# Substitutions in an antibody Fv modeled against NEDD8

Target, the ubiquitin-like protein NEDD8: MLIKVKTLTGKEVELDIEASDKVERIKEKVEAKEGIPPPQQRLIYAGKQMSDEKTAADYKITGGAVLHLVLALRGGLIA

Starting Fv: VH: EVQLVESGGGLVKPGGSLKLSCAASGFTFSKHYMSWVRQTPEKRLEWVAMISGNGGSTYYPDSVKGRFTISRDNAKNTLYLQMSSLRSEDTAMYYCARNHEKLIFDYWGQGTLVTVSA VL: DIQMTQSPASQSASLGESVTITCLASQTIELNLAWYQQKPGKSPQLLIYAALLPADGVPSRFSGSGSGTKFSFKISSLQAEDFVSYYCQQSYSDSFTFGGGTKLEIK

Structure prediction before any mutation:
């Protein structure tokens, strides 16, 4: 299914993903197109930060979905 | 540790000029957009200038455009704000701030006070 | 310019309570919103970026939500050090603007 990944600066990237794809795999597809390493990526969908071990299906992503890509602030996550 | 230390603030009359400096350390200065953000006596925060890492792009709100010039010296890890044609409404604490991705201010200095009065 | 309307301007609360602060944007800013904390006599510090992502070192009691034009910032289980000022800021346009601030006071 085709989805869009949009940065906060407005740049859009189209990805072809499977419902079974883990978020970490989606980040690898972003890296292939944009050169951004997955550890620096934060993906947001439906008001939530997406977890690497979950799948597109877990987030109920369907064709035409827009994910937001944000670069990690200093590479850290806060528990 | 990221550190930003502003200097050059003071008392100046309307129409006067002043140049602020910000010494940066603890990060690769040339890789970051940098900004000046001011806080008025009423505690309002106002962004006043931003510059790209290599200095090639500069940005200003209309309120200061043509009067303020942001610049940087990457060899000295120093950010500057040249202010001219100063007005009383320019009275504020001026903060040096580091941008994250051109967007937000992830580190701030302690500020330098600029007072514009007759 | 995009105007940010922050409310309330001041809020009283007790230790252990929760508070919510709101920012309204004059046009859509998508997720381009940050929240800052400012202690008296100190510079602002980033707490939340991209409307909902905590900055490094920020305690989990601080959270953000919203998109488009309406945004909320919540502090759960208020601690003594939380009774300071908070500001939102949009970065959707190249002319960044801040909300007017909220001063949080202990009841």
């Amino acid at each position: 299914m085709l989805i869009k990944v949009k940065t906060l600066t407005g740049k859009e990237v189209e990805l072809d993903i499977e419902a079974s794809d883990k978020v970490e795999r989606i980040k690898e597809k972003v890296e292939a197109k944009e050169g951004i390493p997955p550890p620096q990526q934060r993906l947001i969908y439906a008001g939530k930060q997406m977890s690497d071990e979950k799948t597109a299906a877990d987030y109920k992503i369907t064709g035409g979905a827009v994910l937001h890509l944000v670069l990690a602030l200093r590479g850290g996550l806060i528990a | 540790e990221v550190q930003l230390v502003e200097s050059g603030g003071g008392l100046v009359k309307p129409g006067g000029s002043l140049k602020l400096s910000c010494a940066a350390s603890g990060f690769t200065f040339s890789k970051h957009y940098m900004s000046w953000v001011r806080q008025t006596p009423e505690k309002r925060l106002e962004w006043v200038a931003m510059i790209s890492g290599n200095g090639g792009s500069t940005y200003y709100p209309d309120s200061v455009k043509g009067r303020f010039t942001i610049s940087r010296d990457n060899a000295k890890n120093t950010l500057y704000l040249q202010m001219s044609s100063l007005r009383s409404e320019d009275t504020a604490m001026y903060y040096c701030a580091r941008n994250h991705e051109k967007l937000i201010f992830d580190y701030w200095g302690q500020g330098t006070l600029v007072t514009v009065s007759a | 310019d995009i105007q940010m309307t922050q409310s309330p301007a001041s809020q009283s609360a007790s230790l252990g309570e929760s508070v919510t602060i709101t920012c309204l944007a004059s046009q859509t800013i998508e997720l381009n919103l940050a929240w800052y904390q400012q202690k008296p006599g100190k510079s602002p510090q980033l707490l939340i970026y991209a409307a909902l992502l905590p900055a490094d070192g920020v305690p989990s009691r601080f959270s953000g939500s919203g998109s488009g034009t309406k945004f909320s910032f919540k502090i759960s289980s208020l601690q003594a050090e939380d009774f300071v000022s908070y500001y939102c800021q949009q970065s959707y346009s190249d002319s960044f603007t801040f909300g007017g601030g909220t001063k949080l006071e202990i009841k």

The site covered NEDD8's hydrophobic patch around L8, I44 and V70 and ran along its tail past L71 and L73. The Fv met it mainly through CDR-L1, CDR-L2, CDR-H3 and the light-chain framework. Residues are numbered sequentially along each chain. Every structure and binding outcome here was a computed prediction, not a measurement. Each mutant was built on the best design so far, the incumbent, and compared with it.

## 1. Light-chain L53->T

This CDR-L2 leucine lay against target R42, I44, Q49 and V70. The mutant showed a large predicted loss of affinity and was dropped. No reliable pose emerged, but the shorter, more polar threonine probably could not cover the same surface.

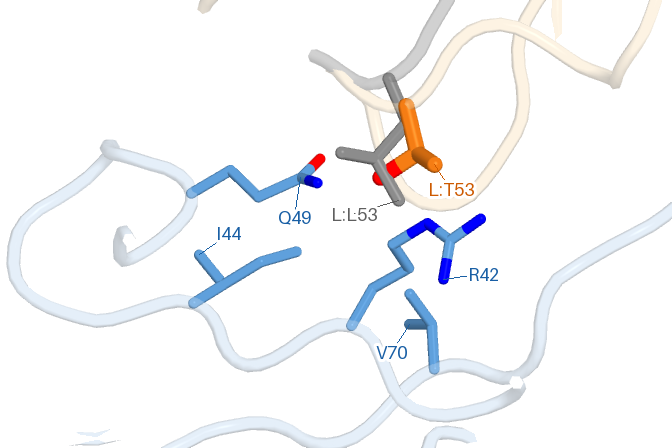
Light-chain L53->T beside target R42, I44, Q49 and V70, with the old side chain gray, the new one orange and the target's residues blue. Each close-up shows one of several predicted models, with close polar atoms joined by dashes; only those that persist from model to model count as bonds in the text.

## 2. Heavy-chain L103->F

In CDR-H3, L103 rested on target L8 and T9. Introduced into the binder, phenylalanine lowered the predicted affinity and was not kept. It touched the same two residues, so the contacts did not explain the loss, though the ring may have been too bulky.

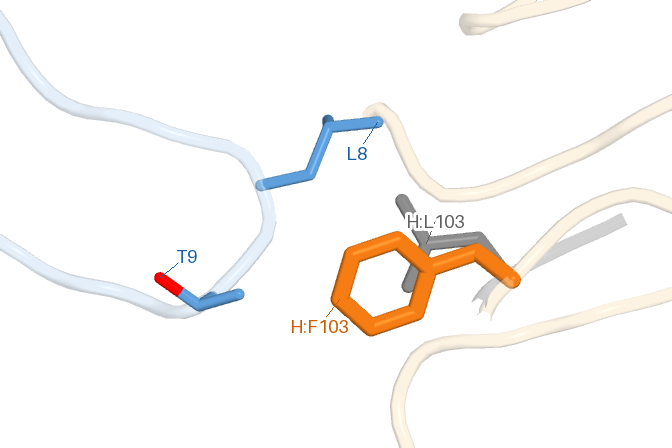
Heavy-chain L103->F with target L8 and T9.

## 3. Heavy-chain Y107->Q + light-chain N32->Y

Heavy-chain Y107 packed against and hydrogen-bonded to target R74, while light-chain N32 touched target L8. Predicted association was disfavored relative to the incumbent, which stayed. The new tyrosine kept the L8 contact and bonded to the target backbone at T7 and L8, but the glutamine left R74 and only grazed target G75 and G76. Either substitution could have been responsible.

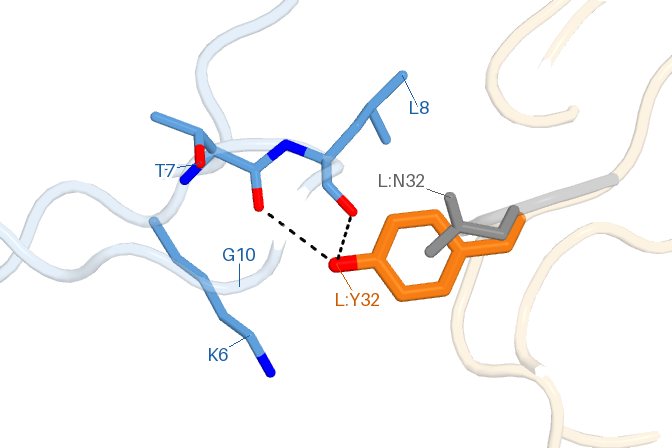
Light-chain N32->Y with target K6, T7, L8 and G10.

## 4. Light-chain A55->R

This CDR-L2 alanine scarcely reached target L73. The mutant gave a predicted affinity gain and became the incumbent. Arginine packed against L73, suggesting that its long aliphatic stem supplied contact that a methyl group could not.

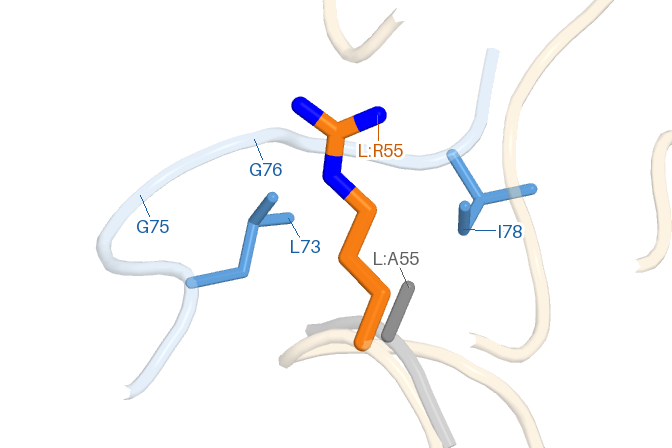
Light-chain A55->R with target L73, G75, G76 and I78.

## 5. Light-chain L31->M + L52->R

L31 in CDR-L1 contacted target I44 and H68, and L52 in CDR-L2 contacted target I44 and G47. Together, the substitutions severely compromised predicted affinity and were discarded. The complex could not be modeled with confidence. Altering two residues over I44, one to a charged side chain, plausibly disrupted the patch, but their effects were not separable.

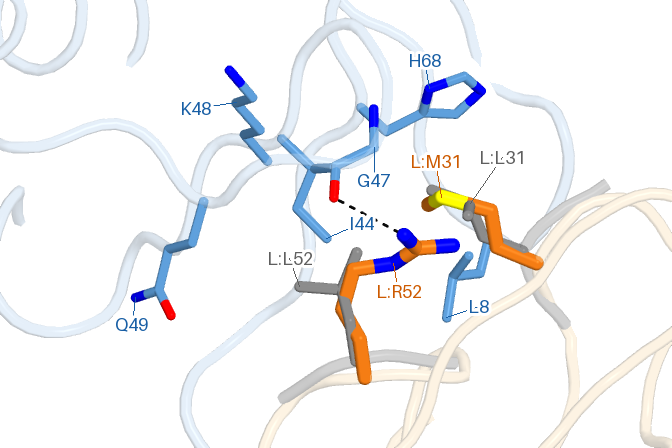
Light-chain L31->M + L52->R with target L8, I44, G47, K48, Q49 and H68.

## 6. Light-chain N32->V + F96->Y

N32 lay against target L8, whereas F96 in CDR-L3 had no lasting target contact. Predicted association was on par with the incumbent, and neither substitution was adopted. Valine still met L8, and tyrosine remained off the interface. A new hydrogen bond from light-chain Q45 to the target's I78 backbone brought no evident benefit.

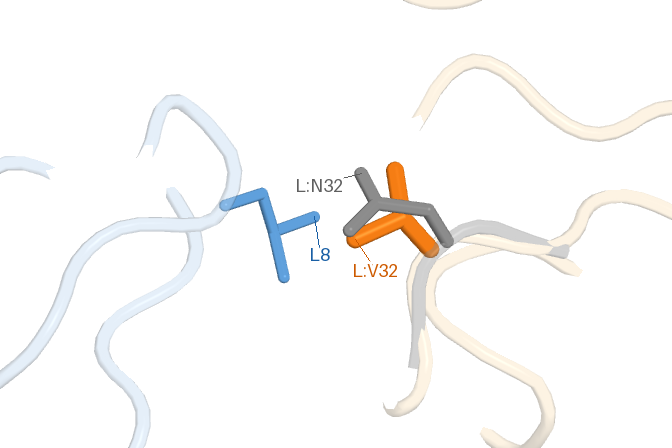
Light-chain N32->V with target L8.

## 7. Light-chain L31->R

The leucine over target I44 and H68 was replaced on its own. The result was a large predicted affinity loss, leaving the incumbent in place. There was no trustworthy pose to inspect, but a long, charged side chain was probably a poor match for the nonpolar surface of I44.

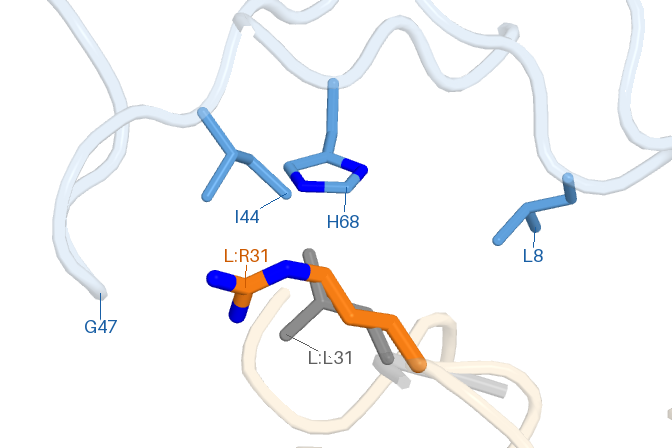
Light-chain L31->R with target L8, I44, G47 and H68.

## 8. Heavy-chain L103->G + light-chain L31->I

Heavy-chain L103 covered target L8 and T9, and light-chain L31 covered target I44 and H68. The pair improved predicted affinity and was carried forward.

Glycine made no stable contact, while isoleucine kept both partners and added target L8. Heavy-chain E101 and K102 now reached target L8 and T9, respectively, and light-chain E30 met target H68. Light-chain N32 and R55 lost their packing on target L8 and L73, respectively. Removing bulk may have let CDR-H3 resettle while isoleucine filled the patch, but neither substitution was tested alone.

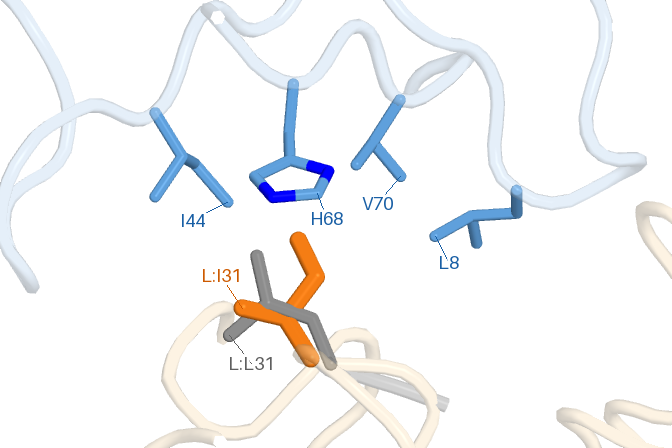
Light-chain L31->I with target L8, I44, H68 and V70.

## 9. Light-chain D56->N + S95->T

D56 in CDR-L2 formed a backbone-to-backbone hydrogen bond with target L77, and S95 in CDR-L3 made no consistent contact. Predicted association matched that of the incumbent, which was retained. Asparagine preserved the bond and threonine stayed clear of the target. Light-chain R55 picked up target G76 while heavy-chain K102 lost target T9.

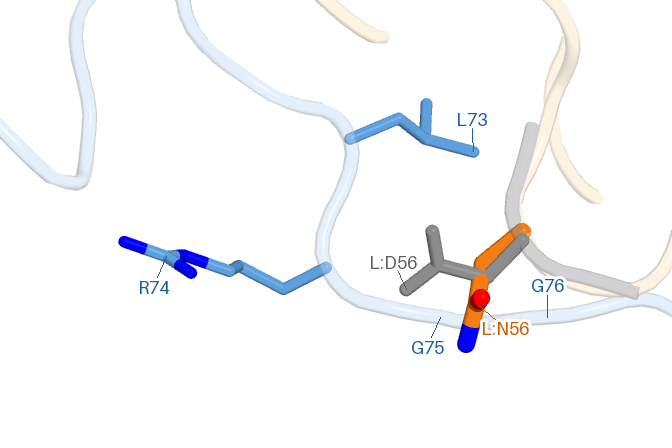
Light-chain D56->N with target L73, R74, G75 and G76.

## 10. Heavy-chain Y107->F + light-chain Y49->P

Heavy-chain Y107 now rested on target I78. Light-chain Y49, a framework residue, packed against target V70 and L73 and bonded to the L73 backbone. The mutant showed a large predicted affinity loss and was set aside.

Phenylalanine lost steady contact, and proline kept only the L73 packing. The light chain gained contacts at target L8 and L73, but its I31 left target I44, and its bonds to the target's L77 and I78 backbone disappeared. Proline, lacking both an aromatic ring and a hydrogen-bond donor, was the likelier cause, though it was not isolated.

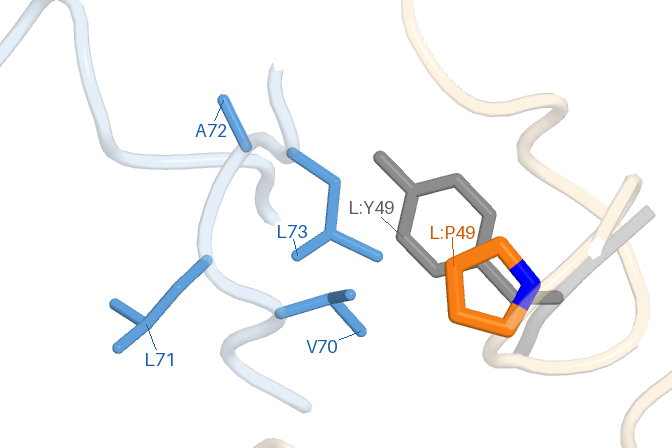
Light-chain Y49->P with target V70, L71, A72 and L73.

## 11. Heavy-chain Y107->F + light-chain L52->S

Heavy-chain Y107 touched target I78, and light-chain L52 lay over target I44 and G47. With both replaced, predicted affinity was compromised and the incumbent stood. Phenylalanine held I78 this time, but serine only brushed I44 and G47. Heavy-chain K102 also lost target T9, and light-chain E30 lost target H68. Thinner cover over I44 was a plausible cause, although the phenylalanine may have contributed.

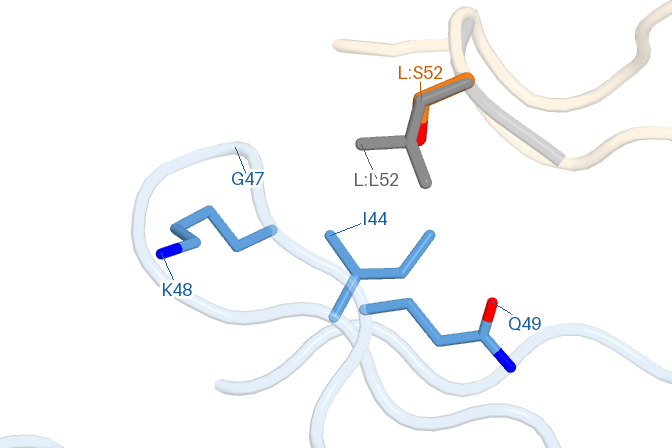
Light-chain L52->S with target I44, G47, K48 and Q49.

## 12. Light-chain L52->Y

Here only the leucine against target I44 and G47 changed. Predicted association was strongly disfavored, and the mutant was dropped. Tyrosine kept both contacts, yet light-chain I31 came off target I44 and light-chain E30 off target H68. The larger ring may have displaced CDR-L1. Together with the arginine and serine mutants, this suggested a space suited to a medium-sized aliphatic residue.

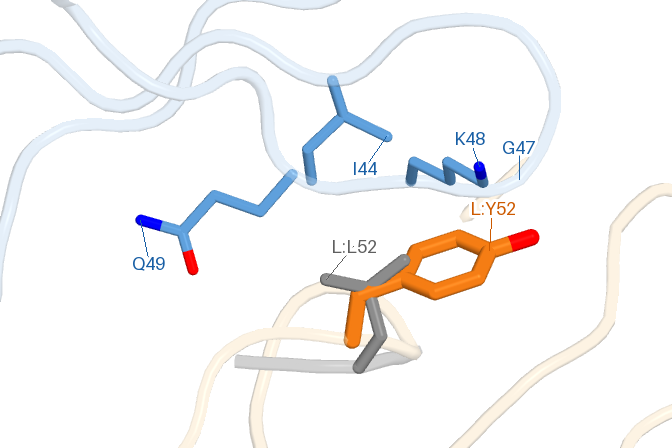
Light-chain L52->Y with target I44, G47, K48 and Q49.

## 13. Light-chain D56->N

The aspartate whose backbone bonded to target L77 was now replaced alone. The mutant gave predicted affinity parity and was not adopted. The bond persisted, and light-chain R55 again reached target G76. Because the bond used main-chain atoms, the side-chain charge probably mattered little.

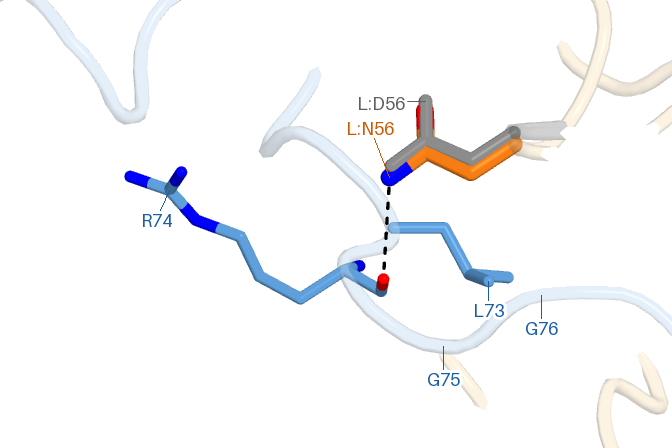
Light-chain D56->N with target L73, R74, G75 and G76.

## 14. Light-chain I31->P + N32->Y

I31 spanned target L8, I44 and H68, while N32 only skimmed target L8. These substitutions reduced predicted affinity and were not kept. Proline retained I44 and H68 but lost L8; tyrosine packed on L8 and bonded to the target's T7 backbone. Light-chain E30 gave up its salt bridge to target K6 and its H68 contact, bonding instead to the target's G47 backbone. Either substitution could have reshaped CDR-L1.

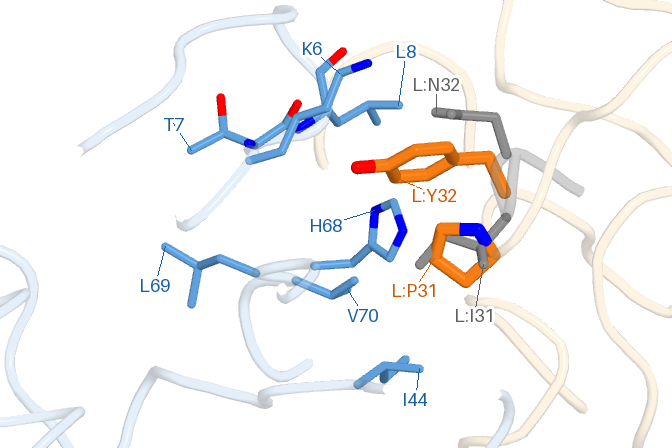
Light-chain I31->P + N32->Y with target K6, T7, L8, I44, H68, L69 and V70.

## 15. Heavy-chain D106->A + light-chain N32->V

Heavy-chain D106 in CDR-H3 sat against target L73, and light-chain N32 made marginal contact with target L8. For the binder carrying both substitutions, predicted association was favored, and it became the incumbent.

Alanine kept the L73 contact and valine packed against L8. Heavy-chain Y107 bonded to the target's R74 backbone, light-chain R55 returned to L73, and light-chain E30 exchanged packing on target H68 for a hydrogen bond. Light-chain Q45 lost its bond to target I78. Nonpolar side chains plausibly suited the two target leucines better. Valine had been part of a neutral pair in mutant 6, but on a different background, so the credit could not be divided.

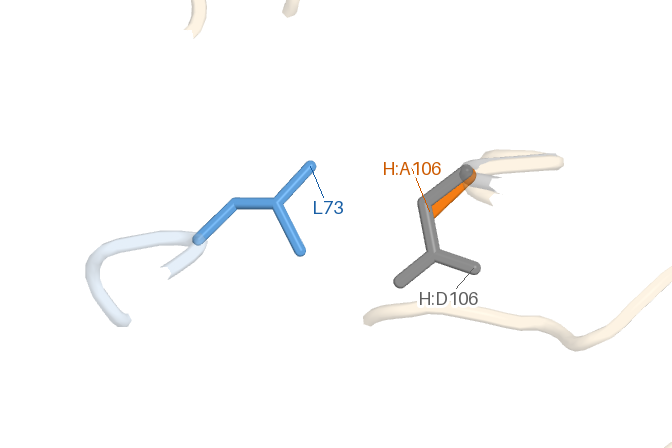
Heavy-chain D106->A with target L73.

## 16. Light-chain Y49->V + A50->M

Y49 contacted target V70 and L73, including the L73 backbone, and A50 in CDR-L2 sat against target L8 and V70. The mutant gave a large predicted affinity loss and was discarded. No dependable pose was obtained. Valine may have left a gap along the tail, methionine may have crowded V70, or both.

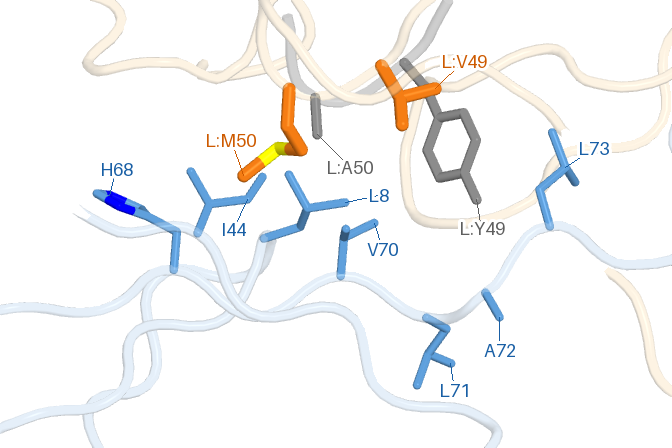
Light-chain Y49->V + A50->M with target L8, I44, H68, V70, L71, A72 and L73.

## 17. Heavy-chain E101->L + light-chain A50->Y

Heavy-chain E101 packed against target L8, V70 and L71 and bonded to the L71 backbone. Light-chain A50 also touched L8 and V70. The substitutions sharply compromised predicted affinity, and the incumbent remained. Without a credible pose, the cause was uncertain: leucine may have disturbed the L71 bond, or tyrosine may not have fitted where alanine had.

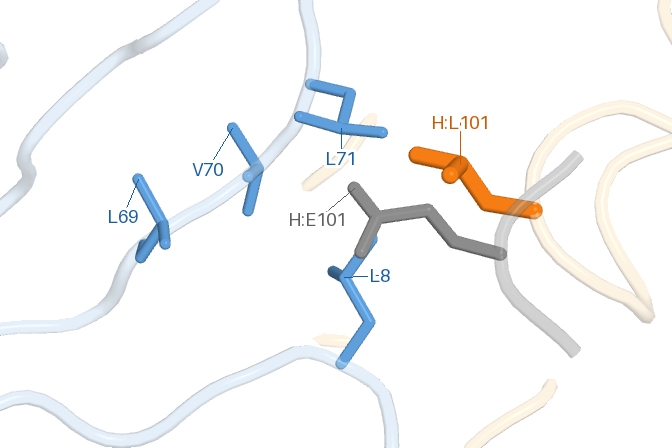
Heavy-chain E101->L with target L8, L69, V70 and L71.

## The final design and what NEDD8 favored

Mutant 15 was the best overall, with a confidently modeled interface and predicted binding far better than the start. It carried heavy-chain L103->G + D106->A and light-chain L31->I + N32->V + A55->R.

Final Fv: VH: EVQLVESGGGLVKPGGSLKLSCAASGFTFSKHYMSWVRQTPEKRLEWVAMISGNGGSTYYPDSVKGRFTISRDNAKNTLYLQMSSLRSEDTAMYYCARNHEKGIFAYWGQGTLVTVSA VL: DIQMTQSPASQSASLGESVTITCLASQTIEIVLAWYQQKPGKSPQLLIYAALLPRDGVPSRFSGSGSGTKFSFKISSLQAEDFVSYYCQQSYSDSFTFGGGTKLEIK

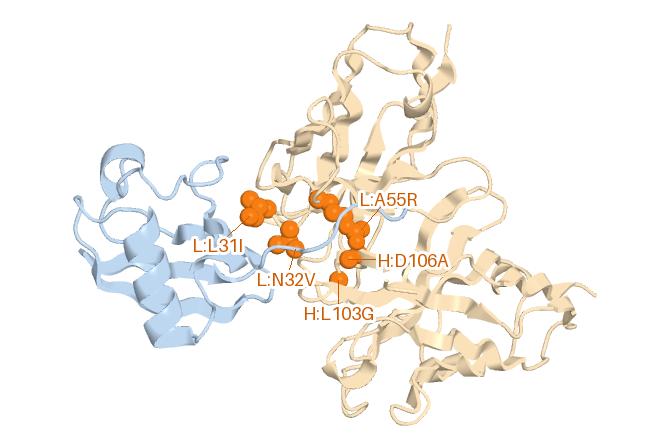
The whole final complex, with NEDD8 pale blue, the Fv pale orange and side chains that differ from the start as orange spheres.

The predictions favored closely fitted aliphatic cover over target L8, I44 and V70: light-chain I31, V32, L52 and L53, with a small A50. Light-chain E30 supplied polar contacts to target K6 and H68 at the edge.

Along the tail, they favored packing around target L73 from light-chain Y49 and R55 and heavy-chain H100 and A106. Hydrogen bonds to the target backbone completed the interface: heavy-chain H100 and E101 to L71, heavy-chain Y107 to R74, and light-chain Y49, R55 and D56 to L73, G75 and L77, respectively. Conservative substitutions at light-chain 56, 95 and 96 appeared neutral.

The clearest substitutions to avoid, each predicted to hurt on its own, were arginine at light-chain 31, tyrosine at light-chain 52, threonine at light-chain 53 and phenylalanine at heavy-chain 103. Evidence from paired substitutions also argued against replacing light-chain Y49, enlarging light-chain A50 or putting tyrosine at light-chain 32. Overall, the models favored nonpolar side chains of the right size on the patch and hydrogen-bond partners along the tail.